Side-chain substitutions in a minibinder against a histidine triad nucleotide-binding protein

The target is a bacterial histidine triad nucleotide-binding protein, and the binder is a 91-residue miniprotein.

Target sequence: MDDCLFCRIVAGKIPATVVYEDDDVMAINDVFPRAPFHVLVVPRKHVERLSDLEDEPLGGRLLQAVRKVARQGGVGDNFRLVVNNGDNAGQNVLHLHLHVLGGREFAWPPG

Starting binder sequence: SNNGLSYAERFRLLFLYLYRLFLEAVLSPAYRDPGEPPPTRPPLSEEEFLRQLIEAMREAGFDPDNPDVDDEELFRHMVRAARKVLRDYRQ

Predicted starting complex, target first:
Amino acid sequence: MDDCLFCRIVAGKIPATVVYEDDDVMAINDVFPRAPFHVLVVPRKHVERLSDLEDEPLGGRLLQAVRKVARQGGVGDNFRLVVNNGDNAGQNVLHLHLHVLGGREFAWPPG
Amino acid sequence: SNNGLSYAERFRLLFLYLYRLFLEAVLSPAYRDPGEPPPTRPPLSEEEFLRQLIEAMREAGFDPDNPDVDDEELFRHMVRAARKVLRDYRQ
Repeated sequence: MDDCLFCRIVAGKIPATVVYEDDDVMAINDVFPRAPFHVLVVPRKHVERLSDLEDEPLGGRLLQAVRKVARQGGVGDNFRLVVNNGDNAGQNVLHLHLHVLGGREFAWPPG
Repeated sequence: SNNGLSYAERFRLLFLYLYRLFLEAVLSPAYRDPGEPPPTRPPLSEEEFLRQLIEAMREAGFDPDNPDVDDEELFRHMVRAARKVLRDYRQ
């Protein structure tokens, strides 16, 4: 999607620090890290929200990518996965992105 | 890179990316630091974020009107400035 910010990142039109990629998934550093480890895992395919994700194999590939990325980053035993779905949950980019956070304790409740 | 785009278009794309992620960093409570108070004021408007971003870039010695910088160098300077804007917002 040409006007999508994450589609432009996937296409190489916007710079990012890529820490993992395969044919279906790209993982990049968050520019405003909220933990010592903070990576965004995104599908290359344009899917706006988790609630729009009907492609079951892609759902599995995203979660496996999260697992690989967390392990690669040394947080494989202790990480928090956050998906903000919709405006009220704090989603401000309409391309599905999974926040992988690690390297510190995380509070409960999450907000 | 962004071949065929003017400097202004490249700046705007990078700016829009940073502003949207700034909003997520400010508005999402799910990954606040332990003990961090919730925000007590609305997030910066797009215009206000841009003004503060440009000021922060200039204070750091980077000319935001430099058309000869490549996208990677421009992005690095914009990210550094945007992080300062976020820190100042939280004070």

The site on the target includes a largely nonpolar patch around L5, I9, I14 and P15, a loop carrying V31, F32 and R34, and strand residues V82, H99 and L101. Target loop residues N92, H97 and R104 offer polar partners. The binder meets this surface with helix 1, the loop that follows it, and helix 3.

All structures and binding effects described here are computed, not measured. Each variant is built on and compared with the best design so far, called the reference, which is initially the starting binder. Substitutions always refer to the binder.

1. The variant carries R32->E; predicted binding is preserved. Both residues at this loop position hydrogen-bond to target R104 through their backbone, which probably explains why the side-chain charge can be reversed to little effect. The reference is unchanged.

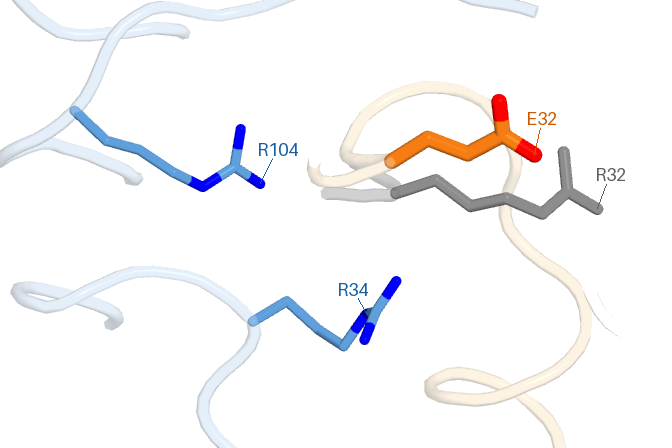
R32->E beside target R34 and R104, with the old side chain gray, the new one orange and target residues blue. Here and below, any dashes link polar atoms that lie close in one sampled model; some don't hold up in repeat predictions, and the text doesn't count them.

2. With P34->N in place, the binder is predicted to match the reference. The loop proline only grazes target R104 and E105, and asparagine is similarly peripheral to target E105, F106 and A107. Neither appears to contribute much, and proline stays.

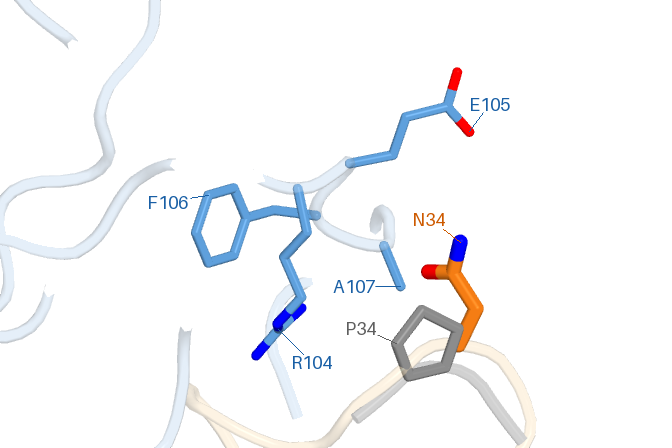
P34->N with target R104, E105, F106 and A107.

3. Consider R20->W, which is predicted to hurt binding. Arginine in helix 1 lies against target L5, N92 and V93. Tryptophan keeps the two nonpolar partners but loses the asparagine, and binder L16 loses its contact with target L5. The large, rigid indole may fit poorly in a place with both polar and nonpolar neighbors. Arginine is retained.

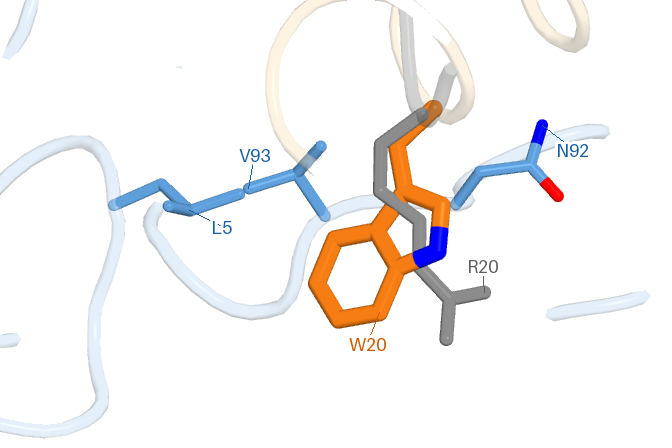
R20->W with target L5, N92 and V93.

4. The computed change in binding for L86->F is an increase. Both side chains reach from helix 3 to target F32, but phenylalanine offers a broader, aromatic surface that plausibly suits that ring better. Elsewhere, binder L14 gains contact with target I14, while binder Y17 trades target I14 for V31. This variant becomes the reference.

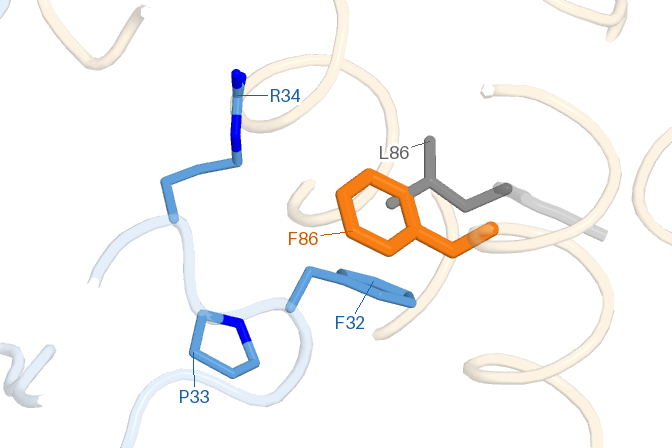
L86->F with target F32, P33 and R34.

5. The expected effect of Y31->L on affinity is beneficial. The loop tyrosine rests against target R34, V82, H99 and L101, hydrogen-bonds to target N84 and H99, and makes a backbone hydrogen bond to target R104. Leucine keeps the packing without those bonds, suggesting that nonpolar fit matters more here than a hydroxyl, which is costly to remove from water. Contacts also shift elsewhere, with gains around target K13, I14 and P15. The substitution is carried forward.

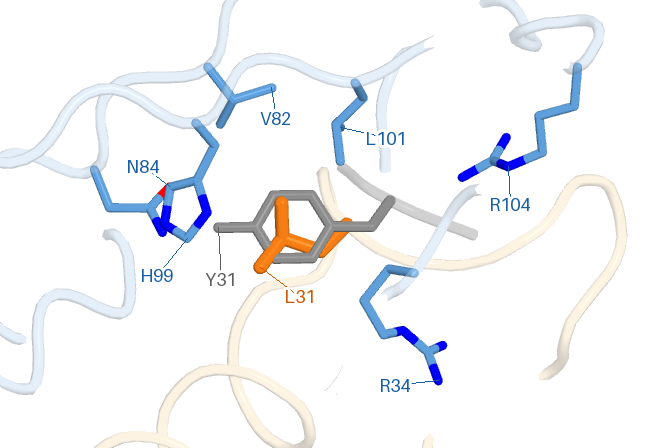
Y31->L with target R34, V82, N84, H99, L101 and R104.

6. The variant carries L16->Y/D33->Y/A82->Y; predicted binding is greatly diminished. In helix 1, Y16 nearly loses the contact leucine makes with target L5. In the loop, Y33 replaces a salt bridge to target R104 with packing against target R34 and R104. In helix 3, Y82 meets target F32, as alanine does. Binder L21 and E24 also lose packing against target V31 and H99, respectively. The added bulk may unsettle the interface, but no single tyrosine can be blamed, and none is kept.

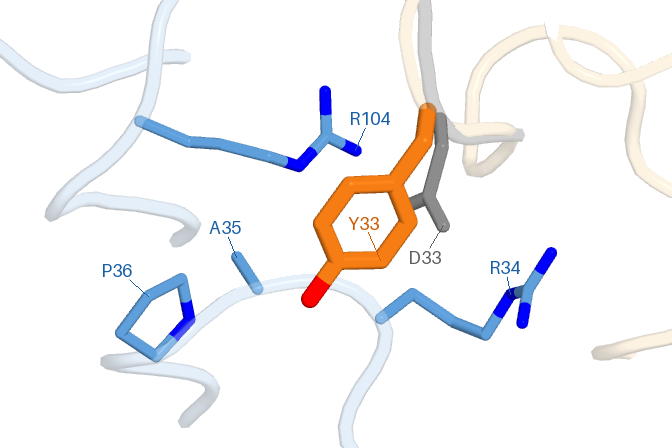
D33->Y with target R34, A35, P36 and R104.

7. With L16->M/L27->K/E36->W in place, the binder is predicted to underperform the reference. In helix 1, M16 only brushes target L5, and position 27 remains at the margin near target N92. In the loop, W36 lies against target R34 but cannot form the salt bridge that glutamate makes. Binder D33 picks up a bridge to that arginine, while binder E24 loses packing against target H99. The individual effects cannot be separated, and the reference stands.

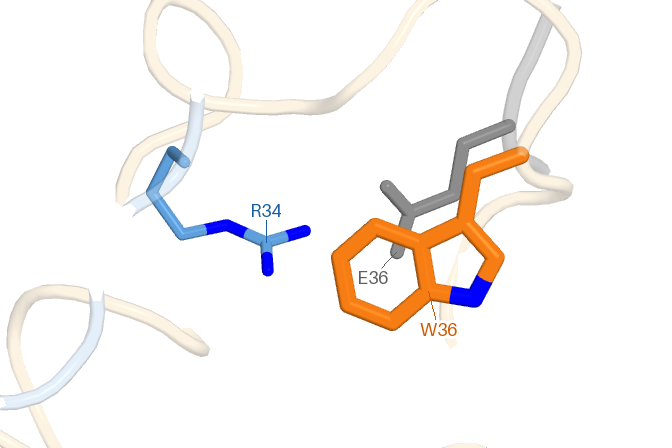
E36->W with target R34.

8. Consider L21->M, which is predicted to help binding. This helix 1 position contacts target V31 and F32 before and after, so the contacts alone do not explain the gain. Unbranched, flexible methionine may conform more closely to the same nonpolar surface. The variant becomes the reference.

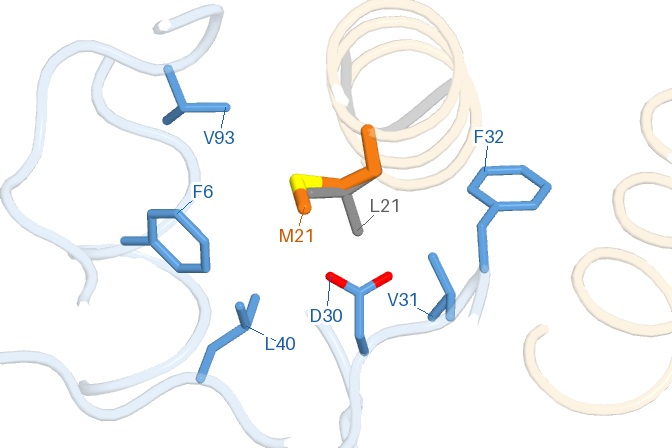
L21->M with target F6, D30, V31, F32, L40 and V93.

9. The computed change in binding for R83->Q/F86->L/R90->L is negligible. All three lie in helix 3. Binder Q83 preserves arginine's hydrogen bond to the backbone of target V31 and its packing against target F32. Binder L86 keeps target F32 but loses R34, while L90 removes a positive charge from beside that target arginine. Since variant 4 favors phenylalanine at 86, relief of repulsion may be offsetting poorer packing, although this is not tested separately. The set is not adopted.

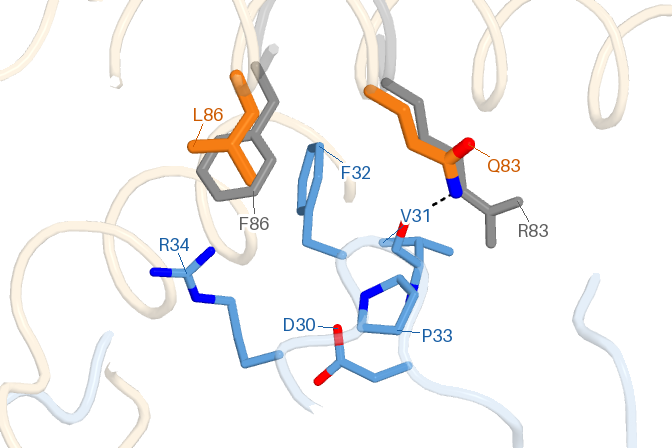
R83->Q/F86->L with target D30, V31, F32, P33 and R34.

10. No effect on affinity is expected from L14->Q. Glutamine in helix 1 rests on target P15 as leucine does, presumably through its methylene groups. Binder F75 and V79 lose contact with target A16 and V31, respectively, at no evident cost. The reference is unchanged.

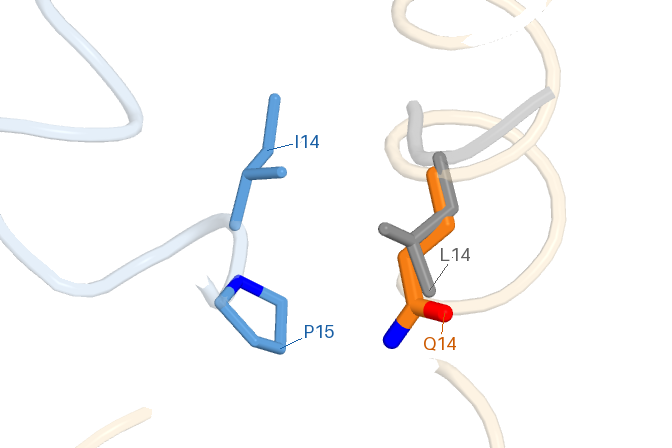
L14->Q with target I14 and P15.

11. The variant carries L14->Q/D33->P/D71->S; predicted binding is enhanced. Binder Q14 again contacts target P15, and S71 in helix 3 settles against that same proline, which aspartate scarcely reaches. In the loop, binder P33 exchanges the salt bridge to target R104 for packing against target R34 and R104, and binder R32 loses its backbone hydrogen bond. Proline may stiffen the loop, and a small, neutral serine may suit a nonpolar ring better than a carboxylate does. Because L14->Q alone is neutral, the gain probably involves one or both of its companions. All three enter the reference.

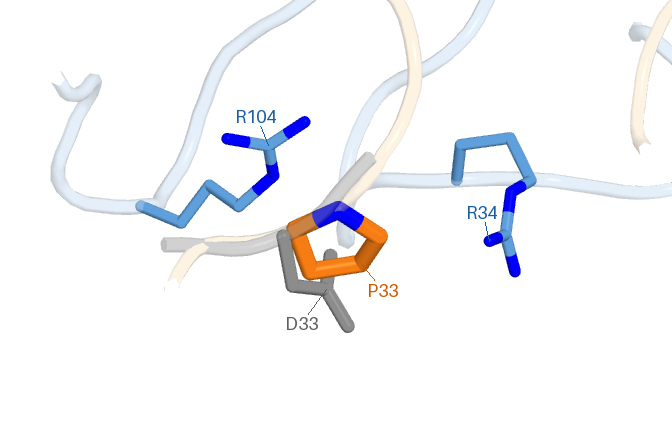
D33->P with target R34 and R104.

12. With R20->H in place, the binder is predicted to match the reference. Histidine in helix 1 keeps target L5, gives up target V93 and hydrogen-bonds to the backbone of target N92. Comparison with tryptophan in variant 3 suggests that a ring is acceptable here if it is compact and still engages that asparagine. Arginine stays.

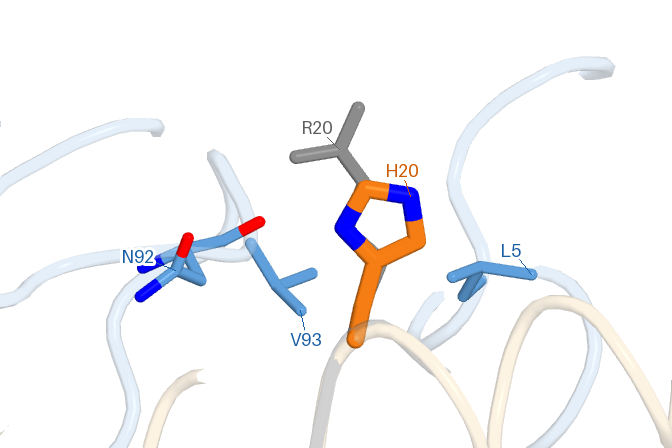
R20->H with target L5, N92 and V93.

13. Consider L18->M, which is predicted to leave binding unchanged. Either helix 1 side chain covers target V31, while binder F75 exchanges target V31 for A16. The substitution that helps at position 21 thus brings no apparent advantage one turn away, and leucine is retained.

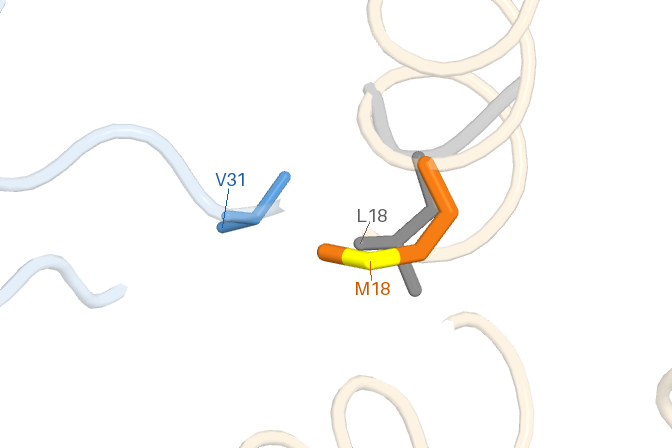
L18->M with target V31.

14. The computed change in binding for Q14->M is negligible. Methionine maintains the helix 1 contact with target P15. Leucine, glutamine and methionine all behave alike, so this contact seems indifferent to the polarity of the side-chain tip. Glutamine remains.

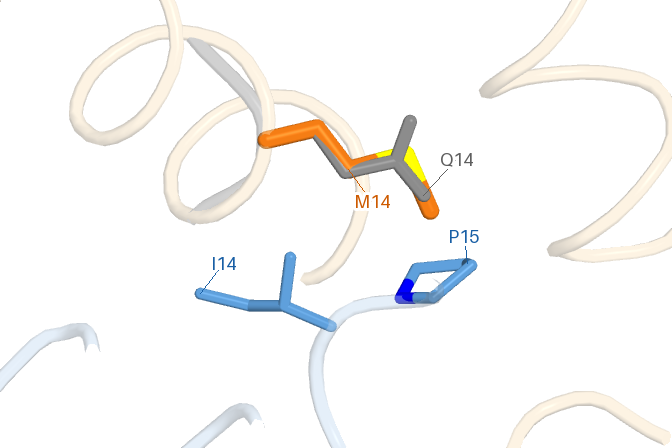
Q14->M with target I14 and P15.

15. No effect on affinity is expected from L16->F. The helix 1 phenylalanine only skims target L5, and binder R20 loses contact with target V93. Tyrosine and methionine at 16 loosen the same L5 contact in variants 6 and 7, so that loosening alone is unlikely to explain their decline. The reference keeps leucine.

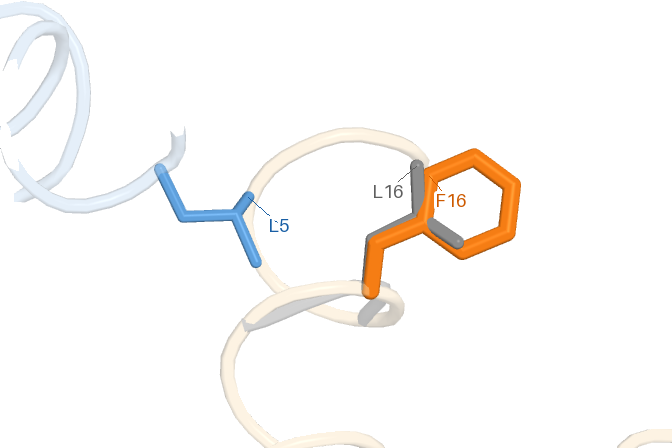
L16->F with target L5.

16. The variant carries F75->Y; predicted binding is preserved. The helix 3 ring stays on target P15, while its other partner changes from target V31 to A16. Aromatic rings commonly pack well against proline, and the added hydroxyl appears to be tolerated without benefit. Phenylalanine is retained.

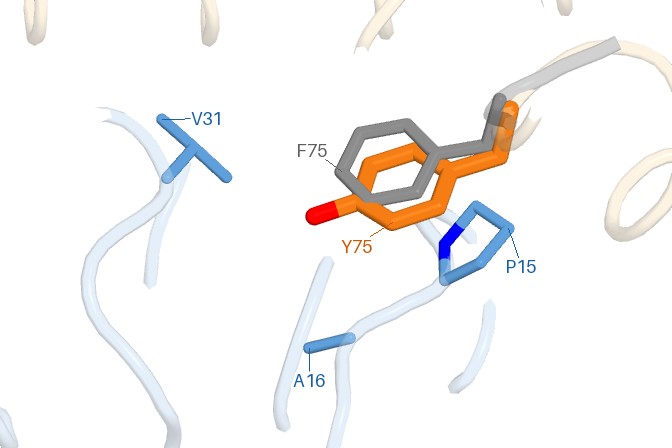
F75->Y with target P15, A16 and V31.

17. With L23->F in place, the binder is predicted to match the reference. Both helix 1 residues lie against target N92. Binder E24 loses its hydrogen bond to that residue's backbone and its packing against target H99, while binder R20 gains a backbone hydrogen bond to target N92. These shifts may roughly cancel, and leucine stays.

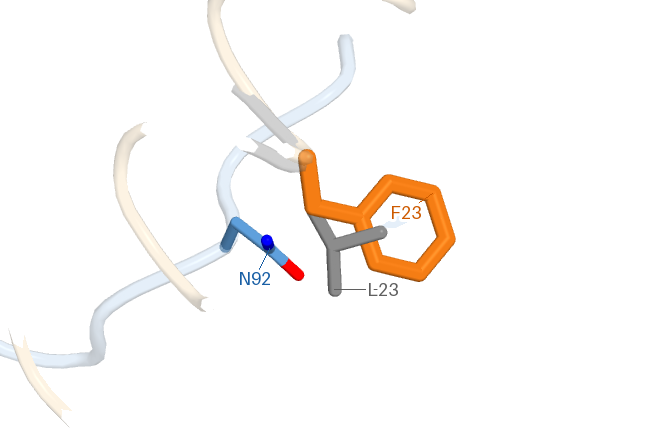
L23->F with target N92.

The best design overall is variant 11, which differs from the start by L14->Q/L21->M/Y31->L/D33->P/D71->S/L86->F. Its predicted binding is far better than that of the starting binder, and its interface is modelled with confidence.

Final binder sequence: SNNGLSYAERFRLQFLYLYRMFLEAVLSPALRPPGEPPPTRPPLSEEEFLRQLIEAMREAGFDPDNPDVDSEELFRHMVRAARKVFRDYRQ

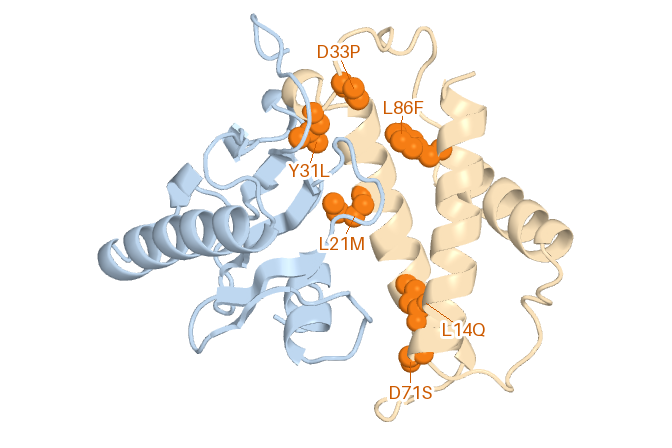
The final complex, with the target pale blue, the binder pale orange and side chains that differ from the start as orange spheres.

The predictions favor a binder that covers target V31 and F32 with well-fitted nonpolar side chains, particularly methionine at binder position 21 and phenylalanine at 86. At binder position 31, facing target V82, H99 and L101, they prefer leucine to tyrosine. Each of these preferences rests on a single substitution, whereas proline at 33 and serine at 71 are supported only as part of a group.

The best model also retains binder Y17 against target F6, I9, I14 and V31, and binder E24 in hydrogen bonds with target N92, H97 and H99, although neither position is varied. Binder E36 supplies an acidic partner for target R34, and position 83 a hydrogen-bond donor for the backbone of target V31. Binder position 20 does best with arginine or histidine, both of which engage target N92. Binder positions 14, 18, 23, 32, 34 and 75 tolerate the alternatives tried, and 16 accepts phenylalanine.

The predictions disfavor tryptophan at binder position 20, the combination L16->M/L27->K/E36->W and, most strongly, simultaneous tyrosines at 16, 33 and 82. Added aromatic bulk is favored only at binder position 86, where it meets the ring of target F32.